# Shaping a nanobody against a bacteriocin immunity protein

The target is a bacteriocin immunity protein from Lactobacillaceae, or possibly one domain of it.

Target sequence: MTFKKPDADWLHDSLSELLSNNIISDTEKSIFVSAKKALEKTKNDRSVVSLLKSQLTPLAINQKLTAVSVQFFNELSQRYIGPTGIGGRDVLFNI

Starting nanobody: QVKLEESGGGLVQAGRSLRLSCAASEHLDDYDVVGWFRQAPGKERESVAVIFTRSGRTSYADSVKGRFTISRDNAKKTLYLQMNSLKPEDTAVYYCAAISFGPGLSFSWGQGTQVTVSS

Predicted structure:
């Protein structure tokens, strides 16, 4: 499946790869399954990223992310930061 | 690398209060999240209370809701934890933390301050 947007294509490929990996937690698996389904259905990568960050941020703060999910979280944050040092992280986190 | 120094810990009777302070060498707004964590003997470090620096939103562990209040003074680069109605199960080393999400998830920790609550 291709979205003809490099970051949306990356997001879809990354979620697919994470879900093929048996070293993620059940909580992480549920989050990634829902995100992949939403991306395929809506094709709205920014909306899916907003949800992913809101679900992953509590796990990150509580140090509950597995190693592969930390790598994904870091790259997600880099790709969806935006062009300024301030704007890319402010509205995407919700507890 | 930010330096964080906690103070205000000690031995206190159950039902009483303590106020912890954390002095930072950098502005707190340079970080995405600032907060308090604790580690009891034989347990993993857990989050207690955090502030999301941009929105000002706070979040608390269920075990401390209604008893603990996190606050900050940006001009003094200082983070606070007001701990009311203390219980023996609050006994732990309390750590101040500054968290950045980009370019990657990272934590900066203080050395911790001991809080001991006697019954």
């Amino acid at each position: 499946m291709t979205f003809k947007k490099p970051d949306a294509d990356w997001l879809h490929d990354s979620l697919s790869e994470l879900l093929s990996n048996n070293i993620i937690s059940d909580t992480e698996k549920s989050i990634f399954v829902s995100a992949k389904k939403a991306l395929e259905k809506t094709k709205n990568d920014r909306s899916v990223v907003s949800l992913l960050k809101s679900q992953l941020t509590p796990l990150a703060i509580n140090q509950k992310l597995t190693a592969v999910s930390v790598q994904f979280f870091n790259e997600l944050s880099q790709r969806y930061i935006g062009p300024t040092g301030i704007g890319g992280r402010d509205v995407l986190f919700n507890i | 690398q930010v330096k964080l120094e906690e103070s205000g810990g000690g031995l206190v009777q159950a039902g009483r209060s303590l106020r912890l302070s954390c002095a930072a060498s950098e502005h707190l707004d340079d970080y995405d999240v600032v907060g308090w964590f604790r580690q009891a003997p034989g347990k993993e470090r857990e989050s207690v209370a955090v502030i999301f620096t941009r929105s000002g939103r706070t979040s608390y562990a269920d075990s401390v809701k209604g008893r603990f209040t996190i606050s900050r003074d940006n001009a003094k680069k200082t983070l606070y934890l007001q701990m009311n109605s203390l219980k023996p199960e609050d006994t732990a080393v309390y750590y101040c933390a500054a968290i950045s999400f980009g370019p990657g998830l990272s934590f900066s920790w203080g050395q911790g301050t001991q809080v001991t609550v006697s019954s």

The site is mostly helical. It combines the target's hydrophobic I61, F73 and F93 with polar N74 and Q78 and charged R89 and D90. Numbering is sequential along each chain and follows no antibody scheme.

All structures and binding effects here are computed, not measured. Each variant is compared with the reference, the best design so far, which at first is the starting nanobody.

## The binding loops and their footprint

What happens with S59L/F101Y, which changes both CDR2 and CDR3? Predicted affinity decreases sharply. In the reference, binder S59 rests against target I95, and binder F101 sits among target T57, I61, F73 and F93. The variant has no reliable pose. A tyrosine hydroxyl may be hard to bury in those largely nonpolar surroundings, but either swap could be responsible.

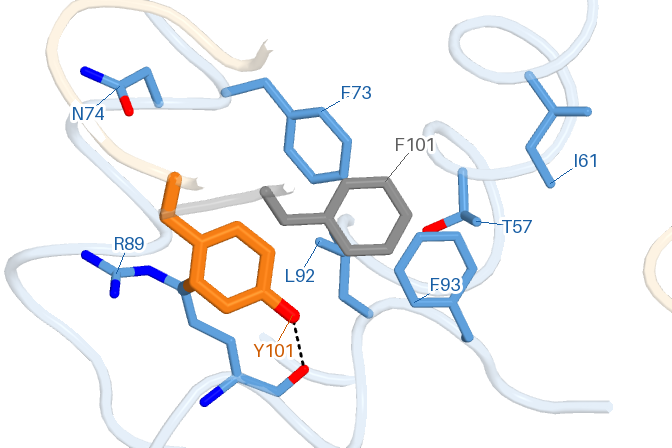
F101Y, with the old side chain in gray, the new one in orange, and target residues including T57, I61, F73 and F93 in blue. Throughout, dashed lines are the polar contacts of just the one model drawn; only those that persist from model to model count as bonds in the text.

How does D30S, in CDR1, fare? It brings a large decrease in predicted affinity, and the binder can no longer be placed with confidence. Binder D30 only grazes target R89, so the contacts do not explain the loss. Its negative charge might matter at longer range.

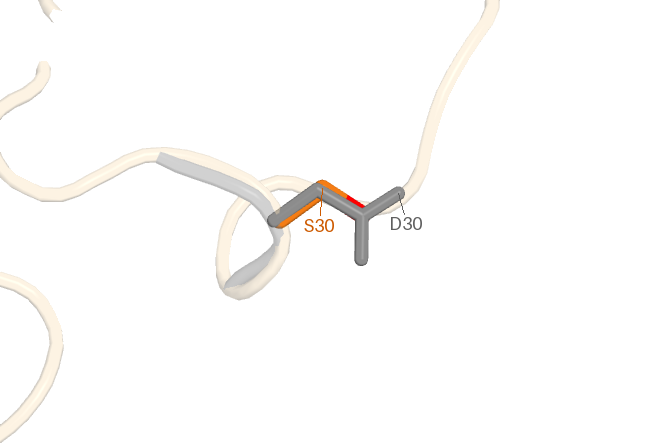
D30S laid onto the reference pose, with no target residue close enough to draw.

What if two CDR3 phenylalanines change together, in F101L/F107Q? Predicted affinity falls steeply, leaving no dependable pose. Both binder rings originally touch target I61, and F107 also meets target Q63. Leucine stays hydrophobic while glutamine is polar, but this variant alone cannot separate their effects.

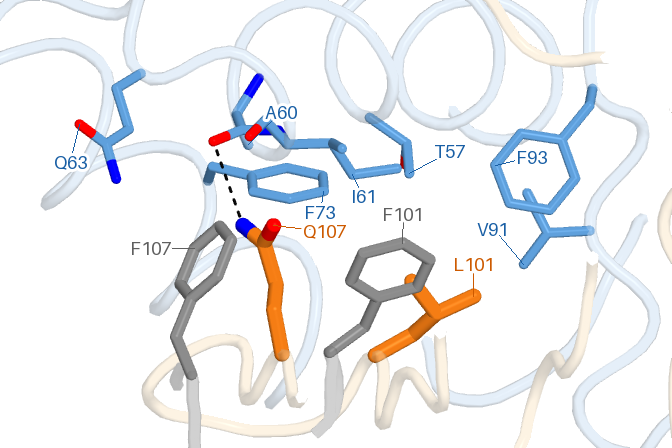
F101L/F107Q with target residues including T57, I61, Q63, F73 and F93.

What does L105E do in CDR3? It greatly decreases predicted affinity. Binder L105 lies against target A60 and makes a backbone hydrogen bond to target N74, whereas the variant's placement is uncertain. Glutamate could keep a backbone bond, so the likelier problem is a charge where a nonpolar side chain fits.

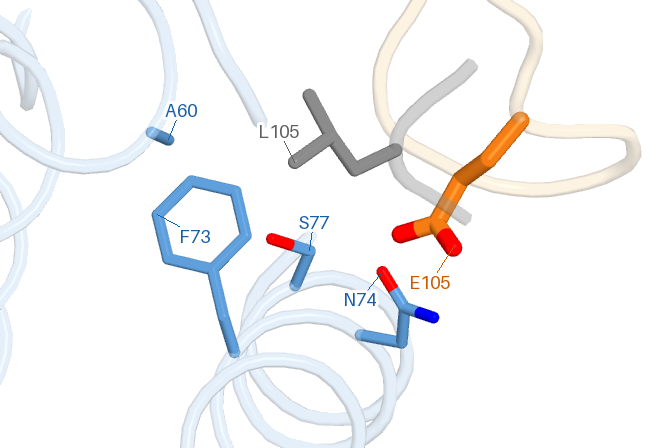
L105E laid onto the reference pose beside target A60, F73, N74 and S77.

And if F52Y adds a hydroxyl to a CDR2 ring? Predicted affinity is about the same, so the reference stays. The tyrosine keeps the contacts with target I61 and I95 but gives up T57 and F93, and binder D32 loses its salt bridge to target R89. The contacts do not show why these losses cost so little.

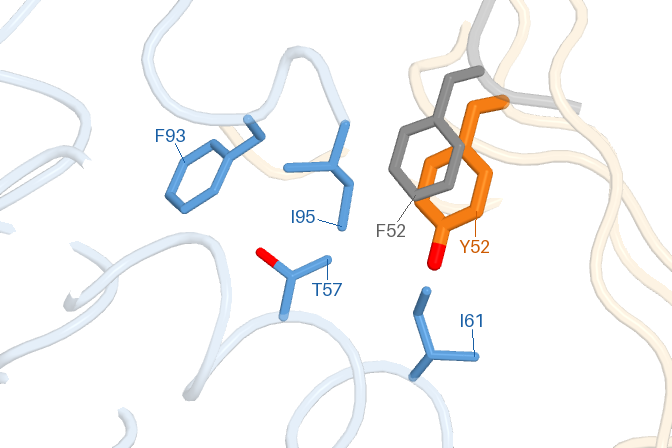
F52Y beside target T57, I61, F93 and I95.

What follows from D32L in CDR1? Predicted affinity drops far below the reference, and no trustworthy pose emerges. Leucine cannot reproduce the salt bridge between binder D32 and target R89. Yet the previous variant loses that bridge without an evident penalty, so placing a hydrophobic group beside arginine, or disturbing the loop, may also matter.

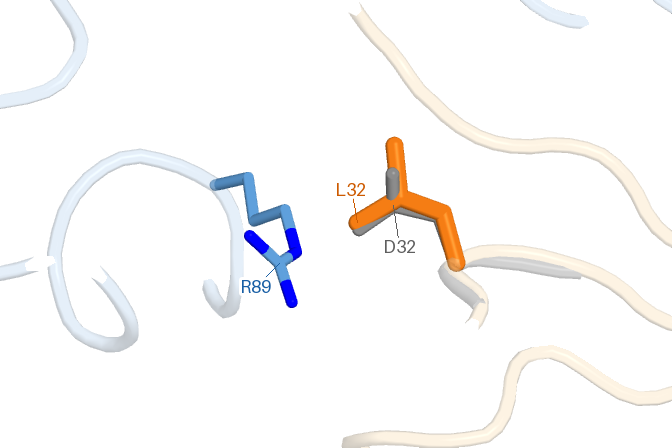
D32L laid onto the reference pose next to target R89.

## CDR3 along the target's helices

How does F101L behave on its own? Predicted affinity increases, and this variant becomes the reference. Leucine keeps target T57 and F93, releases I61 and F73, and gains a backbone hydrogen bond to target S77. Binder P103 also settles against target Q78. A smaller hydrophobic side chain may let the loop seat better. The result also points to F107Q as the damaging part of F101L/F107Q.

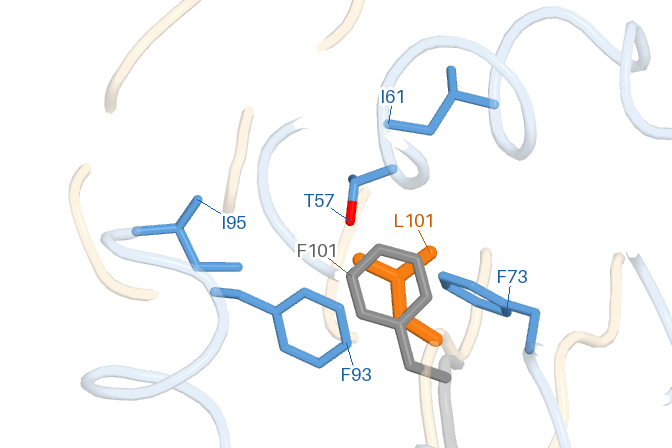
F101L among target T57, I61, F73, F93 and I95.

What about G102Y, one step along CDR3? The swap increases predicted affinity and is carried forward. Glycine hardly reaches target S77, while tyrosine lies against both S77 and I81, probably covering surface that was left unused. The pose shifts: binder L101 leaves target T57, and binder P103 trades its packing against target Q78 for a backbone hydrogen bond.

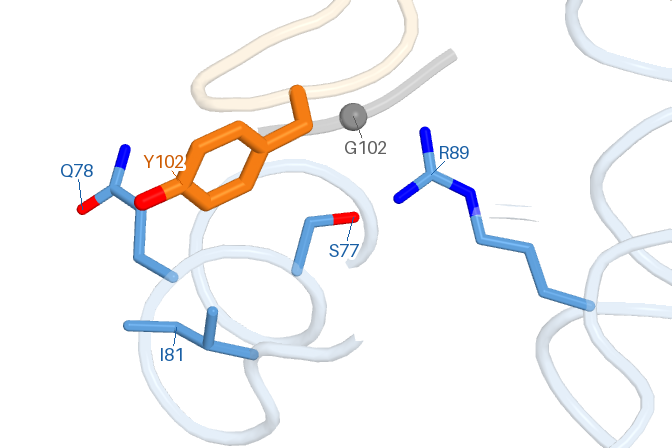
G102Y with target S77, Q78, I81 and R89.

Where does R57H/L101D, spanning CDR2 and CDR3, lead? To a large decrease in predicted affinity, with no reliable placement. In the reference, binder R57 touches target F93 and hydrogen-bonds to its backbone, while binder L101 contacts target F73. Burying aspartate beside that ring is plausibly costly, although the histidine may contribute too.

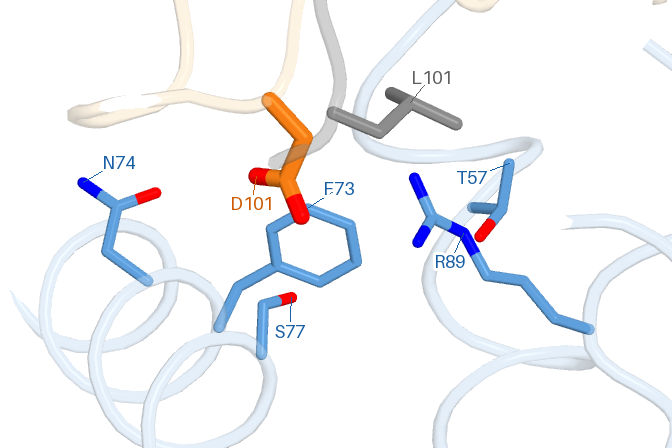
L101D laid onto the reference pose near target T57, F73, N74, S77 and R89.

## CDR1 and the middle of CDR3

What is the effect of V33S in CDR1? Predicted affinity decreases. Serine still touches target I61, as valine does, but its hydroxyl is probably a poorer partner for that hydrocarbon side chain. New contacts appear with target I61 and N62. Meanwhile, binder E44 loses its salt bridge to target K64, and binder Y102 and L105 lose target S77 and F73, respectively.

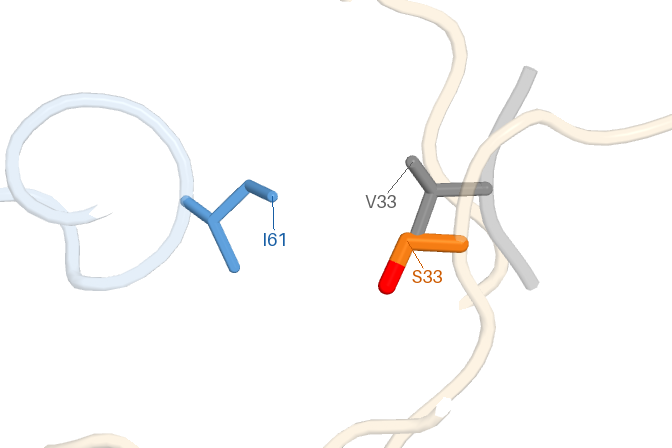
V33S next to target I61.

How about D32N/L101P, in CDR1 and CDR3? Predicted affinity is much lower, and the pose is unresolved. Asparagine removes the charge that pairs binder D32 with target R89. Proline replaces the leucine touching target F73, restricts the backbone and removes its amide hydrogen. Either change could account for the result.

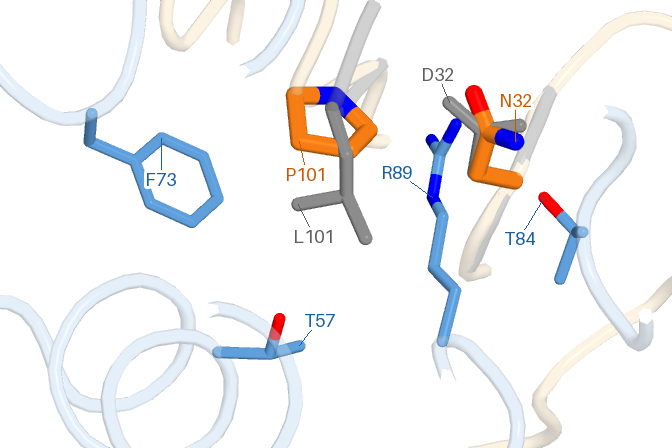
D32N/L101P laid onto the reference pose with target T57, F73, T84 and R89.

What does P103Y bring to the middle of CDR3? A decrease in predicted affinity. The tyrosine reaches target I81, but the backbone hydrogen bond to target Q78 disappears, the pose moves, and binder Y102 parts from target S77. Proline may be holding the loop in a shape that serves its neighbours.

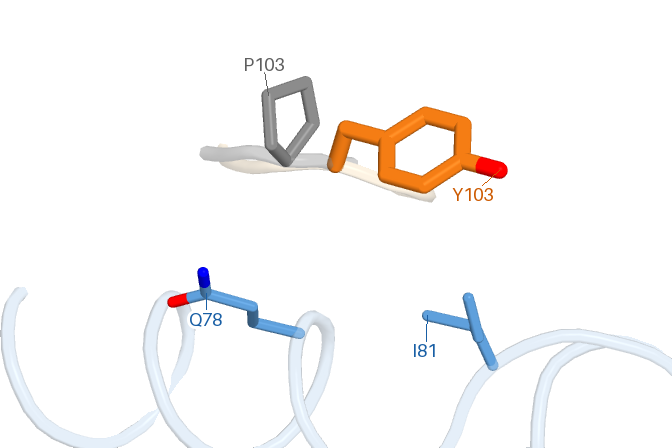
P103Y beside target Q78 and I81.

## The CDR2 and CDR3 surfaces

What happens when CDR2 and CDR3 change together in F52Y/G104V? Predicted affinity increases, and both swaps enter the reference. Binder Y52 keeps target I61 and exchanges T57 for I95. Binder V104 rests against target N74, which glycine only brushes. Binder R54 also gains a salt bridge to target D90, and binder L101 regains target T57.

Because F52Y alone is neutral in the starting design, valine's added packing is a tempting explanation. The background has changed, however, and G104V is not tested alone, so the credit belongs to the pair.

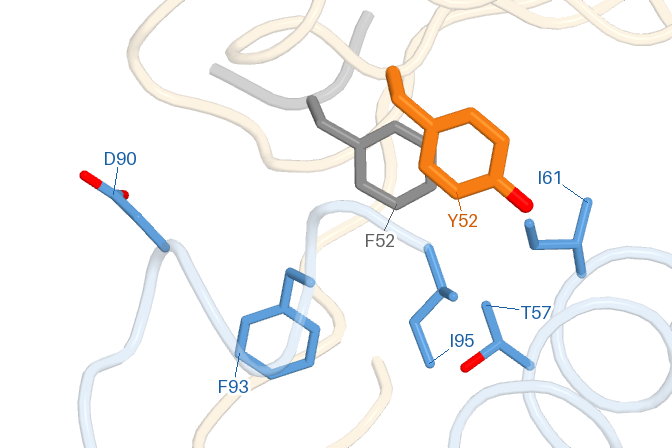
F52Y with target T57, I61, D90, F93 and I95.

How does the design respond to S100N in CDR3? Predicted affinity is essentially unchanged, and the reference keeps serine. Neither side chain makes a lasting contact with the target, which may be why one small polar residue can stand in for another.

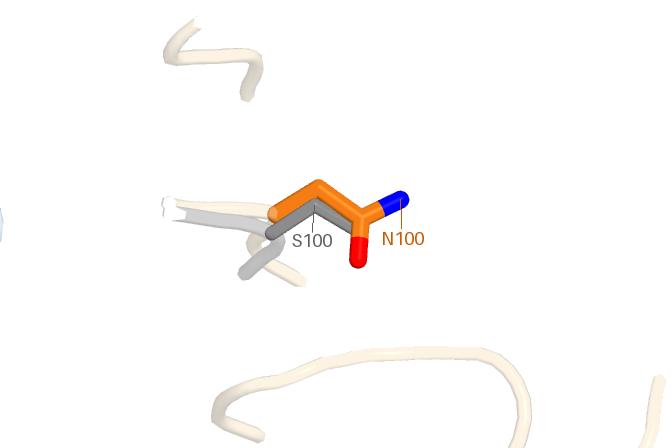
S100N, with no target residue near enough to be shown.

What comes of L101Q, next door? Predicted affinity decreases steeply. Leucine sits against target T57, F73 and F93, whereas glutamine meets target L92 in a shifted pose. Binder R54 loses its bridge to target D90, and binder Y102 loses target S77 and R89. This single swap suggests that even an uncharged polar group suits the aromatic patch poorly.

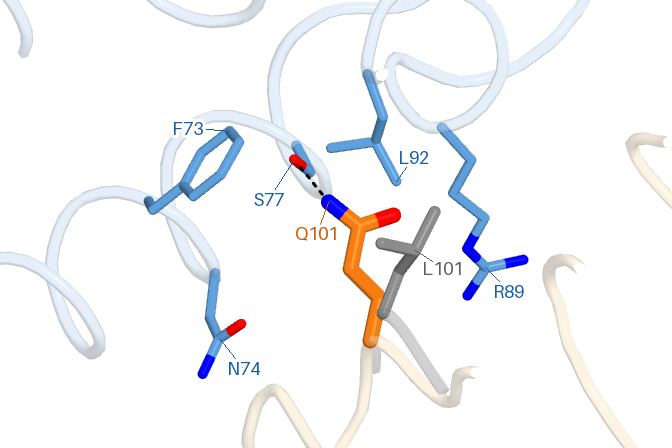
L101Q, with the old binder laid onto the new pose, near target F73, N74, S77, R89 and L92.

And V33F/L101D, in CDR1 and CDR3? The decrease in predicted affinity is large, and no credible pose is found. Phenylalanine may crowd target I61 where valine fits, while aspartate puts a charge where leucine meets target T57, F73 and F93. The effects cannot be separated, though both variants containing L101D fare poorly.

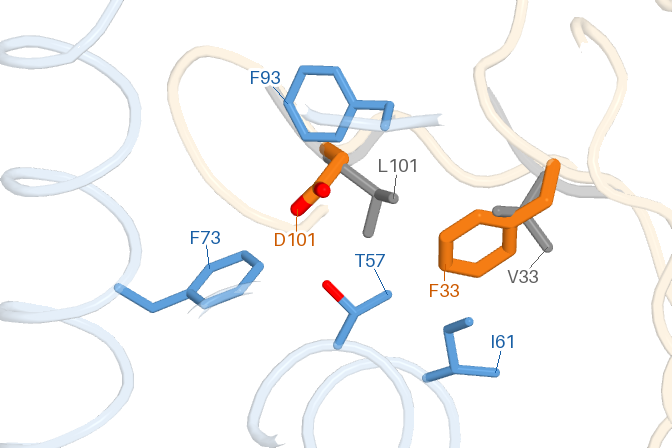
V33F/L101D laid onto the reference pose with target T57, I61, F73 and F93.

What does R57H/Y102W do across CDR2 and CDR3? Predicted affinity holds about level, and the reference is retained. Binder R57 now only skims target N94 and I95, and histidine skims I95. Binder Y102 contacts target S77, I81, R89 and F93, while tryptophan contacts S77 and L92. The bridge from binder R54 to target D90 is lost. Another large ring seems acceptable at position 102, although the two swaps could offset each other.

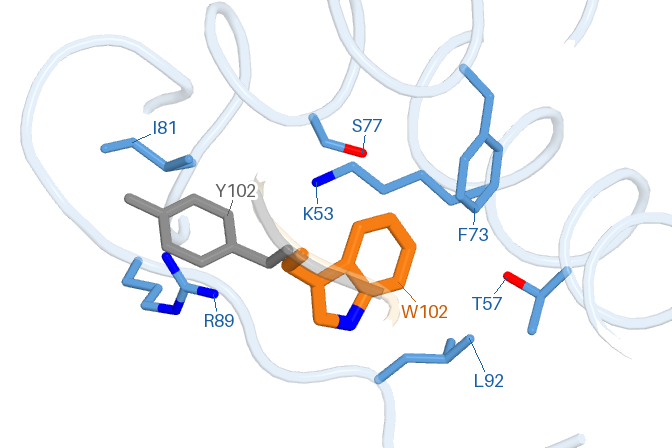
Y102W with target residues including S77, I81, R89 and L92.

## The whole interface

The best design carries F52Y/F101L/G102Y/G104V. Its predicted affinity is far higher than that of the starting nanobody, and its interface is modelled with confidence.

Final sequence: QVKLEESGGGLVQAGRSLRLSCAASEHLDDYDVVGWFRQAPGKERESVAVIYTRSGRTSYADSVKGRFTISRDNAKKTLYLQMNSLKPEDTAVYYCAAISLYPVLSFSWGQGTQVTVSS

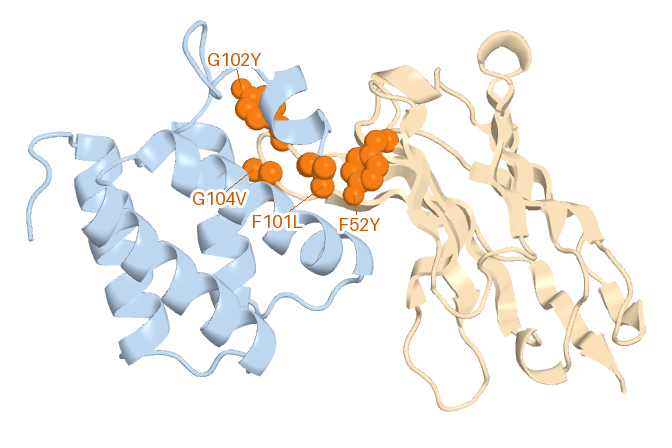
The final complex, with the target in pale blue, the binder in pale orange, and side chains that differ from the start as orange spheres.

The predictions favor a hydrophobic enclosure around target I61, built from binder V33, F37, Y52, I99 and F107. Phenylalanine and tyrosine both appear acceptable at binder position 52, while polar swaps at 33 and 107 are disfavored.

In CDR3, they favor leucine at 101 against target T57, F73 and F93, and a large aromatic residue at 102 over target S77. Binder P103 supplies a backbone hydrogen bond to target Q78. Binder V104, introduced together with Y52, covers target N74, and binder L105 provides a nonpolar partner for target A60 and F73.

Polar contacts surround this core in the model. Binder D32, E44 and R54 form salt bridges with target R89, K64 and D90, respectively, and binder S47 hydrogen-bonds to target N62. The predictions favor keeping the binder's aspartates at 30 and 32 and its proline at 103, while avoiding polar or charged side chains at 101 and a negative charge at 105.